Scientist: The target is an XRE family transcriptional regulator from Burkholderiales, possibly just one domain of it: MAKRASYRDHHRMQRVSGKRDDAGHLAAIGATVRARRLEFGVSQEALALLTGIDRSHMGRIERGQRNLTILNLIRIADALNISPSKLLKSSGL

The starting binder is a nanobody of 121 residues, numbered sequentially along the chain: QVQLVESGGGLVQAGGSLRLSCAASGFTFGINIMGWYRQAPGKQRELVAAIYIRGSINYADFVKGRFTISRGNAKNTVYLQMNSLSVEDTAVYYCATLLPNERTGKHEDYWGQGTQVTVSS

Predicted structure:
């Protein structure tokens, strides 16, 4: 139970990573993105180019290993011609 | 048969403006994804702006409100209004689209030949 108490305000400005996906939301979103991309018929590289998202980040998003921004989620949905709300609903949200 | 022809590039001083045009032909479909990309010497091609099928627009972060993508009255033309240009905007600018290939079941990208934009200090 050795928790560092110093600089708590700075540590509470944490950046959420894929490792904090306790409910599996990022994994579900990633799987949904991948399934829709394959259905739409575009490569992961093409989707990265269409959205302006880095190619390596796109791979991590699909594997649930990156906490994507809401703006990037919207860009992905738009590029795959599906509403962001429907993409989230398909992900169990 | 699909053709994308960019125009409007040239030499402009820093702080100036240019308007790029892209005329698309060789397909008779409705609204499709249209985008502007750029490639500076020694760098990879990067997204500048895109209009998606539903009409939403995506700008790269470096645009910072300086550029505006739009469609012309005819849906086969897209523009890029570039304001407050800096030397870092010097690049070849490409128009691109993504179209379905019914025989393969995949979308294929199509690119114009590019138009040079040179921003002098």

Where does it sit?

Colleague: Across helices and adjoining loops. Binder Ile33, Tyr37, Leu98 and Trp111 cover target Leu49 and Leu50. The CDR2 loop reaches target Thr51, Arg75, Asp78, Ala79 and Asn81, while His107 in CDR3 meets target Phe40, Gly41 and Val42. All structures and outcomes here are computed, with none measured experimentally.

Scientist: Round one is N58D. Binder Asn58 hydrogen-bonds to the target's Thr51 backbone and to Arg75, which it also rests against. Is binding impaired?

Colleague: Yes, severely, by prediction. No reliable pose emerges. Aspartate might seem to suit arginine, but it lacks asparagine's hydrogen-bond donor, which the backbone contact may need.

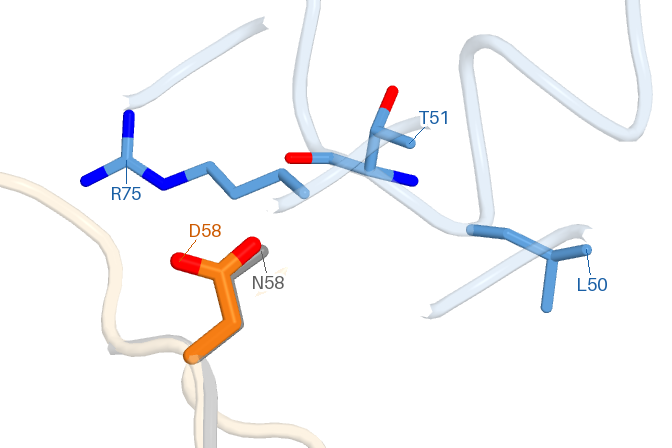
N58D laid onto the earlier pose near target Leu50, Thr51 and Arg75, with the old side chain gray, the new one orange and target residues blue. In every panel, a dashed line is a polar contact in that particular model; some don't hold up in repeat predictions, and the text doesn't count them.

Scientist: L98F changes a CDR3 leucine lying against target Leu50. What is the expected outcome relative to the start?

Colleague: Likely much improved, and it becomes the current lead. Phe98 touches both target Leu49 and Leu50, so the broader ring probably covers this hydrophobic patch more fully.

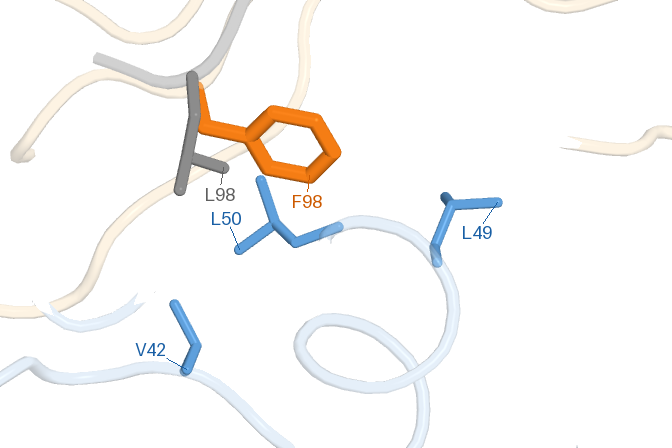
L98F beside target Val42, Leu49 and Leu50.

Scientist: N32T alters a CDR1 residue with no stable target contact. Is it an upgrade?

Colleague: No, a predicted sideways move, so it isn't kept. Thr32 also stays off the target. A contact between binder Lys106 and target Gly41 disappears, apparently at little cost.

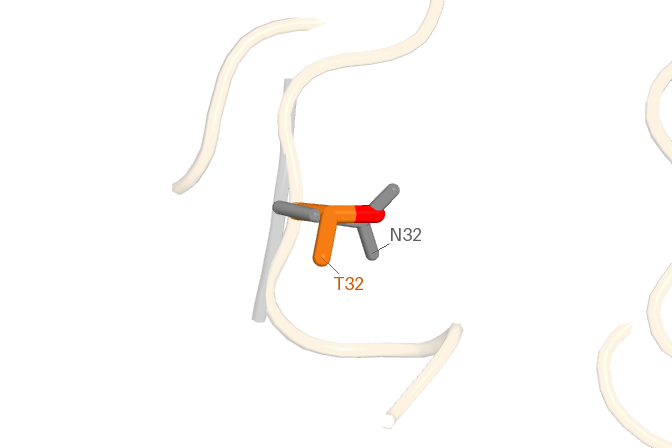
N32T, with no target residue close enough to draw.

Scientist: I53G removes a CDR2 side chain resting on target Asn81. Keep, cut, or indifferent?

Colleague: Cut; modelled binding worsens greatly. Gly53 makes no lasting contact. The lost packing may be responsible, and glycine could also loosen the loop.

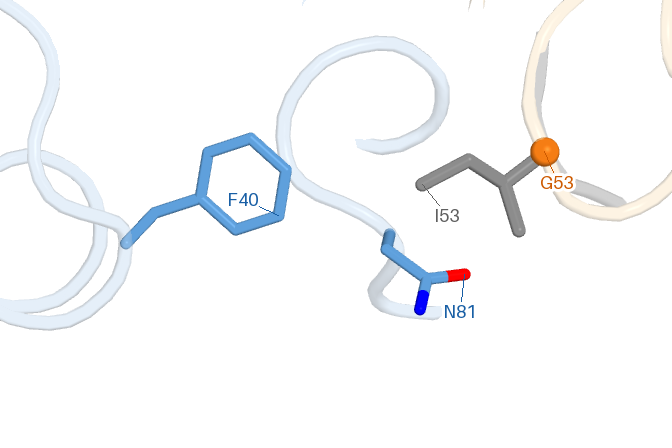
I53G near target Phe40 and Asn81.

Scientist: N58I replaces the asparagine bonded to target Thr51 and Arg75. Does the binder become less sticky?

Colleague: Yes, far less sticky in the prediction, with no dependable placement. Isoleucine's side chain cannot hydrogen-bond. Together with the aspartate result, that suggests this spot needs a neutral amide, able to both donate and accept.

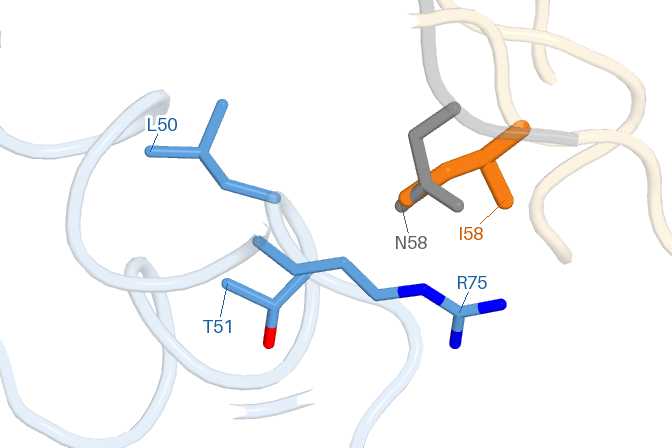
N58I beside target Leu50, Thr51 and Arg75.

Scientist: Next is A50L+S56W, in CDR2. Binder Ala50 grazes target Leu50, and binder Ser56 hydrogen-bonds to target Asp78. Does the pair impair binding?

Colleague: Yes, it is predicted to be badly impaired, and the complex is too uncertain to assign contacts. Enlarging two small residues may crowd the interface, but neither mutation can be blamed alone.

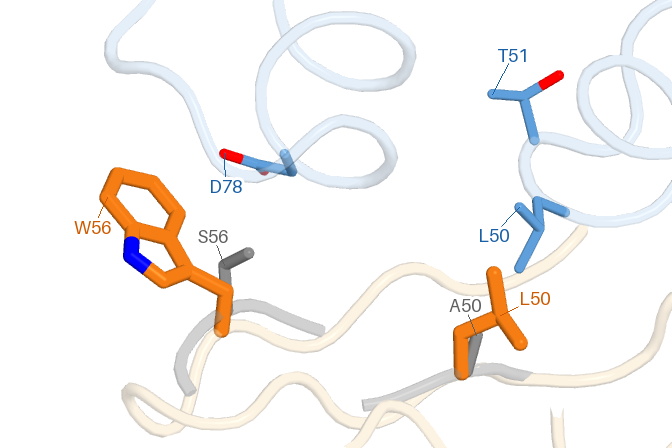
A50L+S56W laid onto the earlier pose, near target Leu50, Thr51 and Asp78.

Scientist: P100R+E102S changes two CDR3 residues, neither in steady contact with the target. How should it compare with the current lead?

Colleague: Binding is likely improved, and both mutations join L98F in the current lead. Arg100 just brushes target Phe40, Ser102 has no stable partner, and binder Lys106 leaves target Gly41. Those contacts hardly explain the gain. A more positive charge or altered loop shape might, though the two mutations aren't separated.

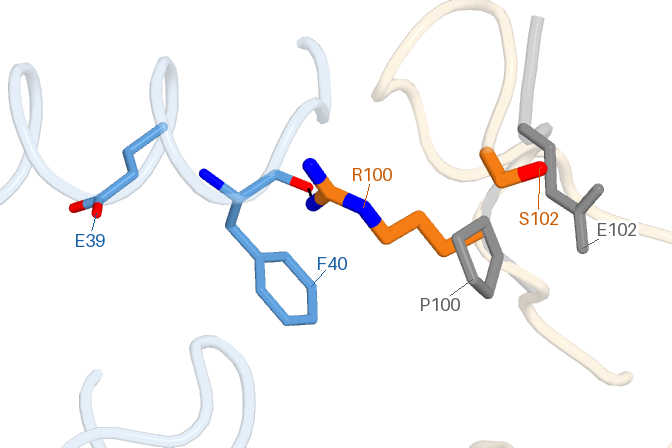
P100R+E102S near target Glu39 and Phe40.

Scientist: On this background, binder Ile53 lies against target Phe40 as well as Asn81. Is I53G an upgrade here?

Colleague: No, a computed downgrade. Glycine keeps neither contact, and neighbouring binder Arg54 loses a hydrogen bond to target Asn81. The isoleucine may therefore help position the loop as well as supply packing.

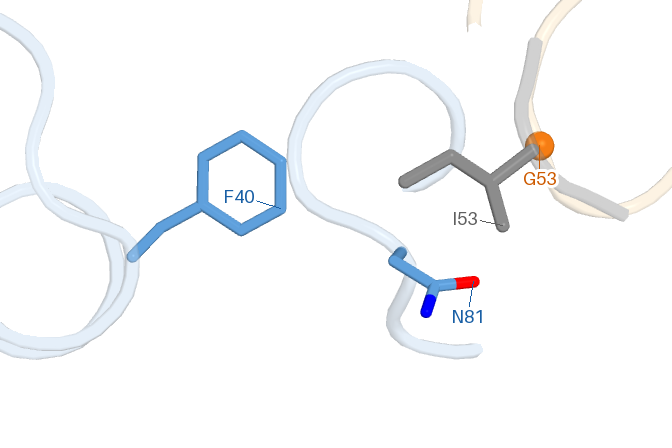
I53G beside target Phe40 and Asn81.

Scientist: F98G takes away the ring lying on target Leu49 and Leu50. What's your call?

Colleague: Cut; expected binding drops sharply, and no credible pose remains. With phenylalanine ahead of both leucine and glycine, this position seems to reward a large hydrophobic surface.

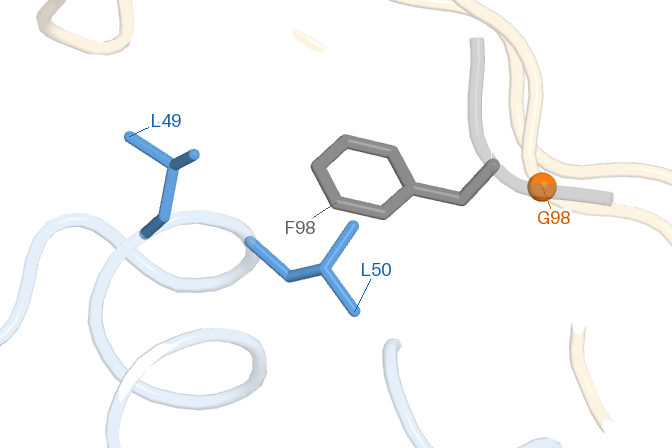
F98G beside target Leu49 and Leu50.

Scientist: F29S+N32T changes two CDR1 residues without lasting target contacts. Is this variant less sticky?

Colleague: No, about equally sticky as modelled, so the current lead stays. Neither new residue engages the target. Binder Ile33 picks up target Phe40, without evident benefit.

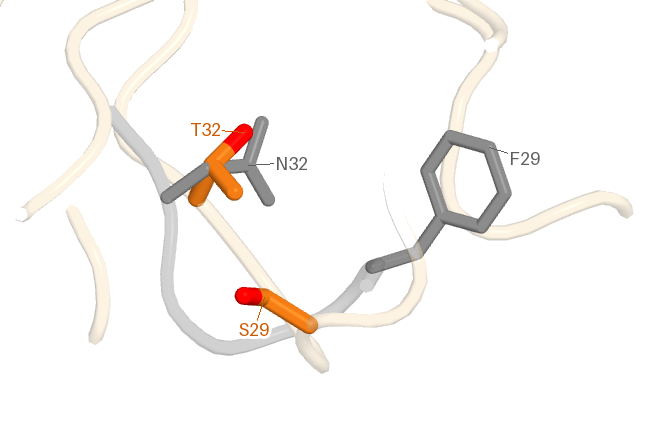
F29S+N32T, with the old binder laid onto the new pose and no target residue near enough to draw.

Scientist: N32T+M34I also changes two CDR1 residues that have no steady hold on the target. Is binding impaired?

Colleague: Yes, the prediction is plainly worse. Neither replacement gains a contact, so the contacts don't explain it. N32T was tolerated in earlier rounds, which casts suspicion on M34I, perhaps through the nanobody's internal packing, but that mutation isn't tested alone.

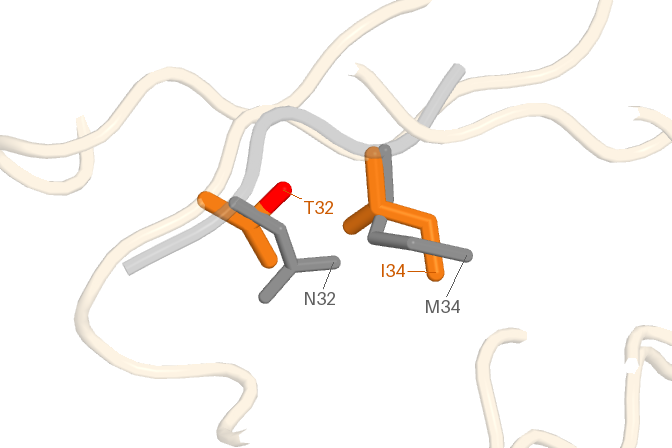
N32T+M34I, with no target residue within drawing distance.

Scientist: Consider I53G+D109L. Binder Ile53 touches target Phe40 and Asn81, while Asp109 in CDR3 has no regular target partner. What outcome is expected?

Colleague: Likely impaired relative to the current lead. Leu109 reaches target Leu49 and Leu50, but Gly53 loses its contacts. Binder Phe98 trades target Leu49 for Phe40 and Val42, and binder Ile33 gains target Ala79. Also gone are a hydrogen bond from binder Arg54 to target Asn81 and a salt bridge from binder Asp61 to target Arg75. I53G alone already hurts, and the added packing apparently doesn't make up for the losses.

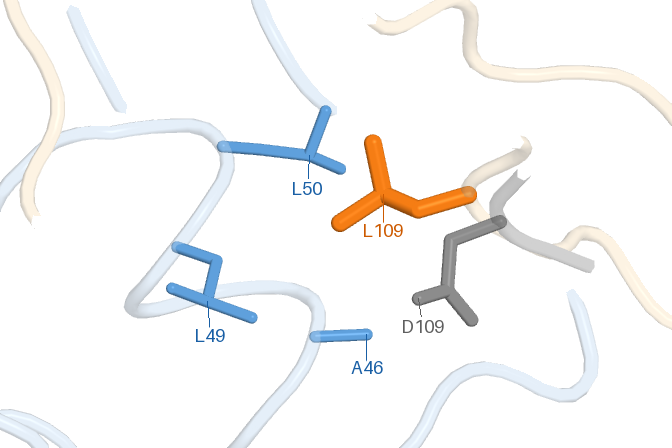
D109L near target Ala46, Leu49 and Leu50.

Scientist: N58D comes up on the current lead, where Asn58 still bonds to target Thr51 and Arg75. Is it an upgrade in this setting?

Colleague: No, a large predicted downgrade, again without a trustworthy pose. The CDR3 changes don't seem to relieve the need for that amide.

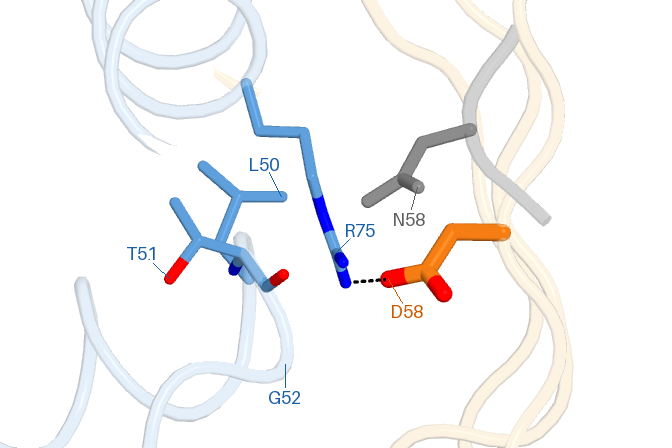
N58D beside target Leu50, Thr51, Gly52 and Arg75.

Scientist: Now I33V+R54K. In CDR1, Ile33 rests on target Leu50. In CDR2, Arg54 hydrogen-bonds to target Asn81, including its backbone, and lies against target Ile82. Keep, cut, or indifferent?

Colleague: Cut; computed binding is much worse. Val33 still touches target Leu50, but Lys54 only leans on target Asn81, without the hydrogen bonds, and binder Phe98 loses target Leu49. Lysine probably can't reproduce the bonding of arginine's forked tip, although the shorter valine may contribute too.

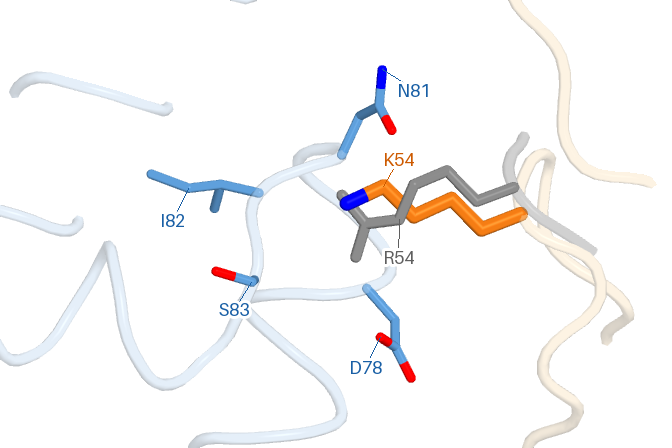
R54K near target Asp78, Asn81, Ile82 and Ser83.

Scientist: Take Y52V+N58D. In CDR2, Tyr52 hydrogen-bonds to the target's Leu50 backbone and sits against its Asp78 and Ala79, while binder Asn58 holds target Thr51 and Arg75. Does the binder lose stickiness?

Colleague: Yes, a great deal, according to the prediction, which finds no convincing arrangement. N58D does that by itself, so this round says little about valine.

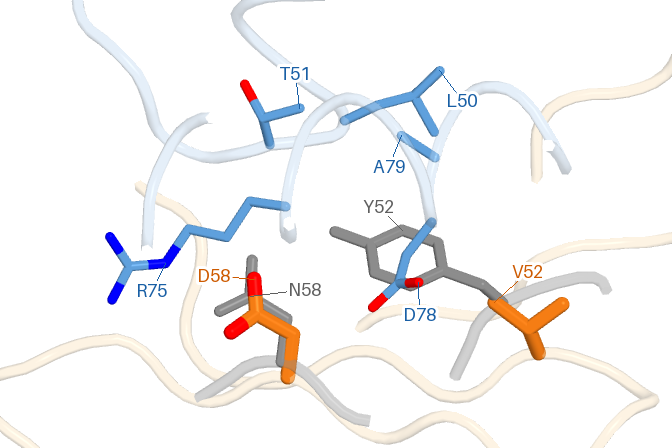
Y52V+N58D laid onto the earlier pose, near target Leu50, Thr51, Arg75, Asp78 and Ala79.

Scientist: R54H+H107W spans two loops. Binder Arg54 engages target Asn81 and Ile82. Binder His107 nestles against target Phe40 and Val42 and hydrogen-bonds to the target backbone at Phe40 and Gly41. Is binding impaired?

Colleague: Yes, heavily, as modelled, and the new contacts can't be read reliably. Histidine may be too short to replace arginine, and tryptophan too bulky to replace histidine. Either or both could be responsible.

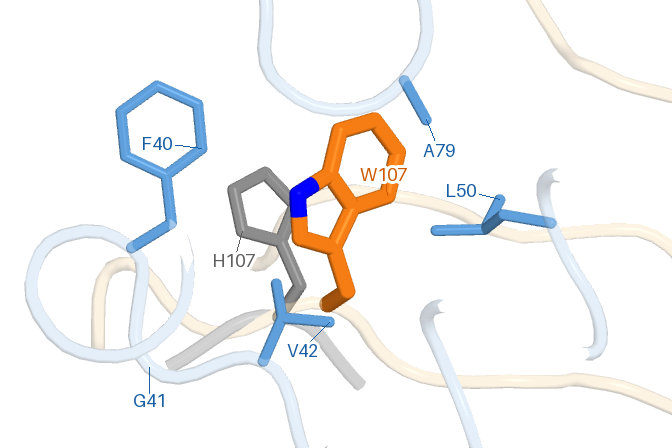
H107W near target Phe40, Gly41, Val42, Leu50 and Ala79.

Scientist: R54N changes only the arginine that meets target Asn81 and Ile82. What is expected against the current lead?

Colleague: Likely far weaker binding, with no well-defined pose. Asparagine can hydrogen-bond but is short and uncharged. Since the lysine and histidine variants also fare poorly, albeit with companion mutations, arginine's combination of reach and multiple donors probably matters.

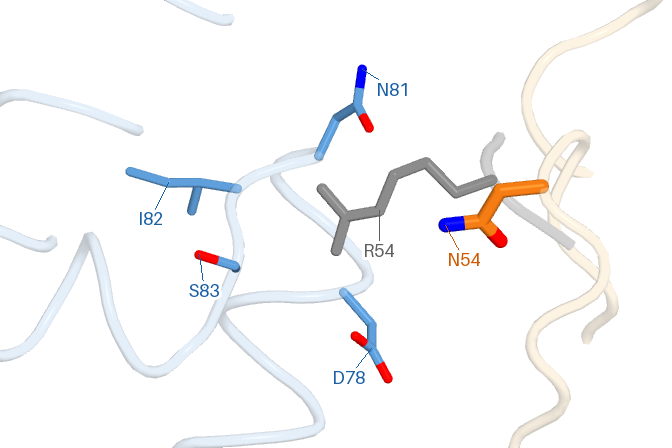
R54N laid onto the earlier pose, near target Asp78, Asn81, Ile82 and Ser83.

Scientist: S56Y+F98L replaces the serine bonded to target Asp78 and the ring covering target Leu49 and Leu50. Is that an upgrade?

Colleague: No, a steep downgrade in predicted binding, and the binder's placement is uncertain. F98L undoes an earlier gain, yet the starting design had a pose with leucine there. Crowding by Tyr56 may therefore add to the damage, though it isn't isolated.

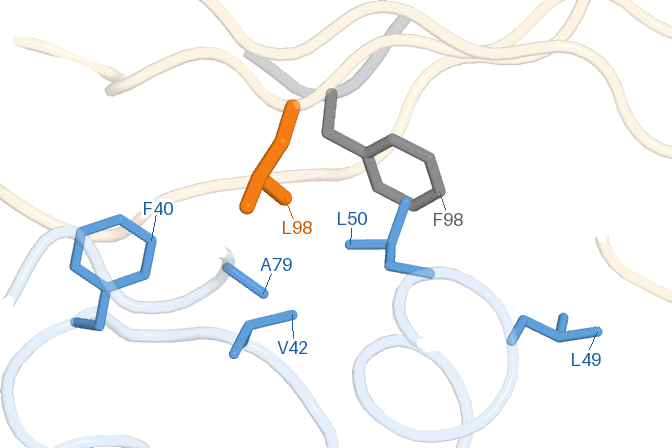
F98L near target Phe40, Val42, Leu49, Leu50 and Ala79.

Scientist: Y52F removes the hydroxyl from the tyrosine that bonds to the target's Leu50 backbone and touches its Asp78 and Ala79. Does the binder become less sticky?

Colleague: Yes, it is expected to be much less sticky. Phe52 still lies against target Leu50, Asp78 and Ala79, but the hydrogen bond is gone. With the packing preserved, that bond looks like the decisive loss.

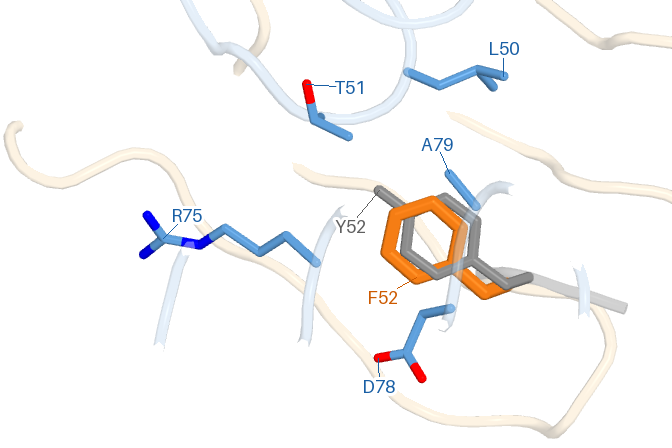
Y52F beside target Leu50, Thr51, Arg75, Asp78 and Ala79.

Scientist: Which design comes out best overall?

Colleague: L98F+P100R+E102S. It is predicted to bind far better than the start, with moderate confidence in the modelled interface. Its sequence is: QVQLVESGGGLVQAGGSLRLSCAASGFTFGINIMGWYRQAPGKQRELVAAIYIRGSINYADFVKGRFTISRGNAKNTVYLQMNSLSVEDTAVYYCATFLRNSRTGKHEDYWGQGTQVTVSS

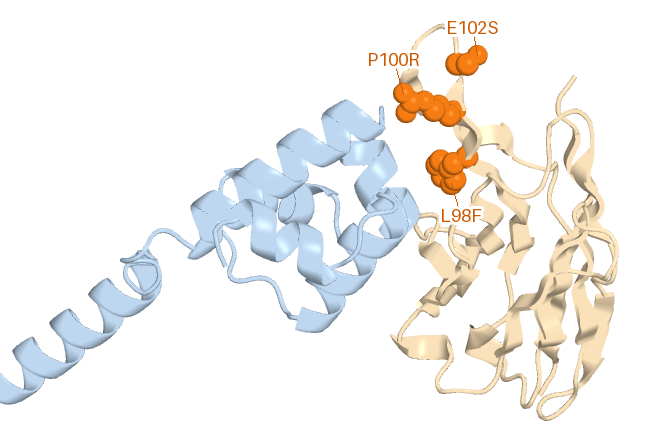
The whole final complex, with the target pale blue, the binder pale orange and the side chains changed by L98F+P100R+E102S as orange spheres.

Scientist: So what does this target want from a binder?

Colleague: The predictions favor hydrophobic cover over target Leu49 and Leu50, with phenylalanine at binder position 98 alongside Ile33, Tyr37 and Trp111. Beside that patch, they favor precise polar contacts from CDR2: Tyr52 with its hydroxyl for the target's Leu50 backbone, Asn58 for target Thr51 and Arg75, and Arg54 for target Asn81, supported by the packing of binder Ile53.

The best model also has binder Ser56 bonded to target Asp78, binder Asp61 paired with target Arg75, and binder His107 against target Phe40 through Val42, though none is tested alone. Binder Arg100 and Ser102 are favored as a pair, while the changes tried at 29 and 32 offer no gain.

In the binder, the predictions argue against glycine at 53 or 98 and against near matches that alter hydrogen bonding, such as phenylalanine at 52 or aspartate at 58. More tentatively, since the evidence comes from paired mutations, they discourage lysine at 54, isoleucine at 34 and extra bulk at 50, 56 or 107.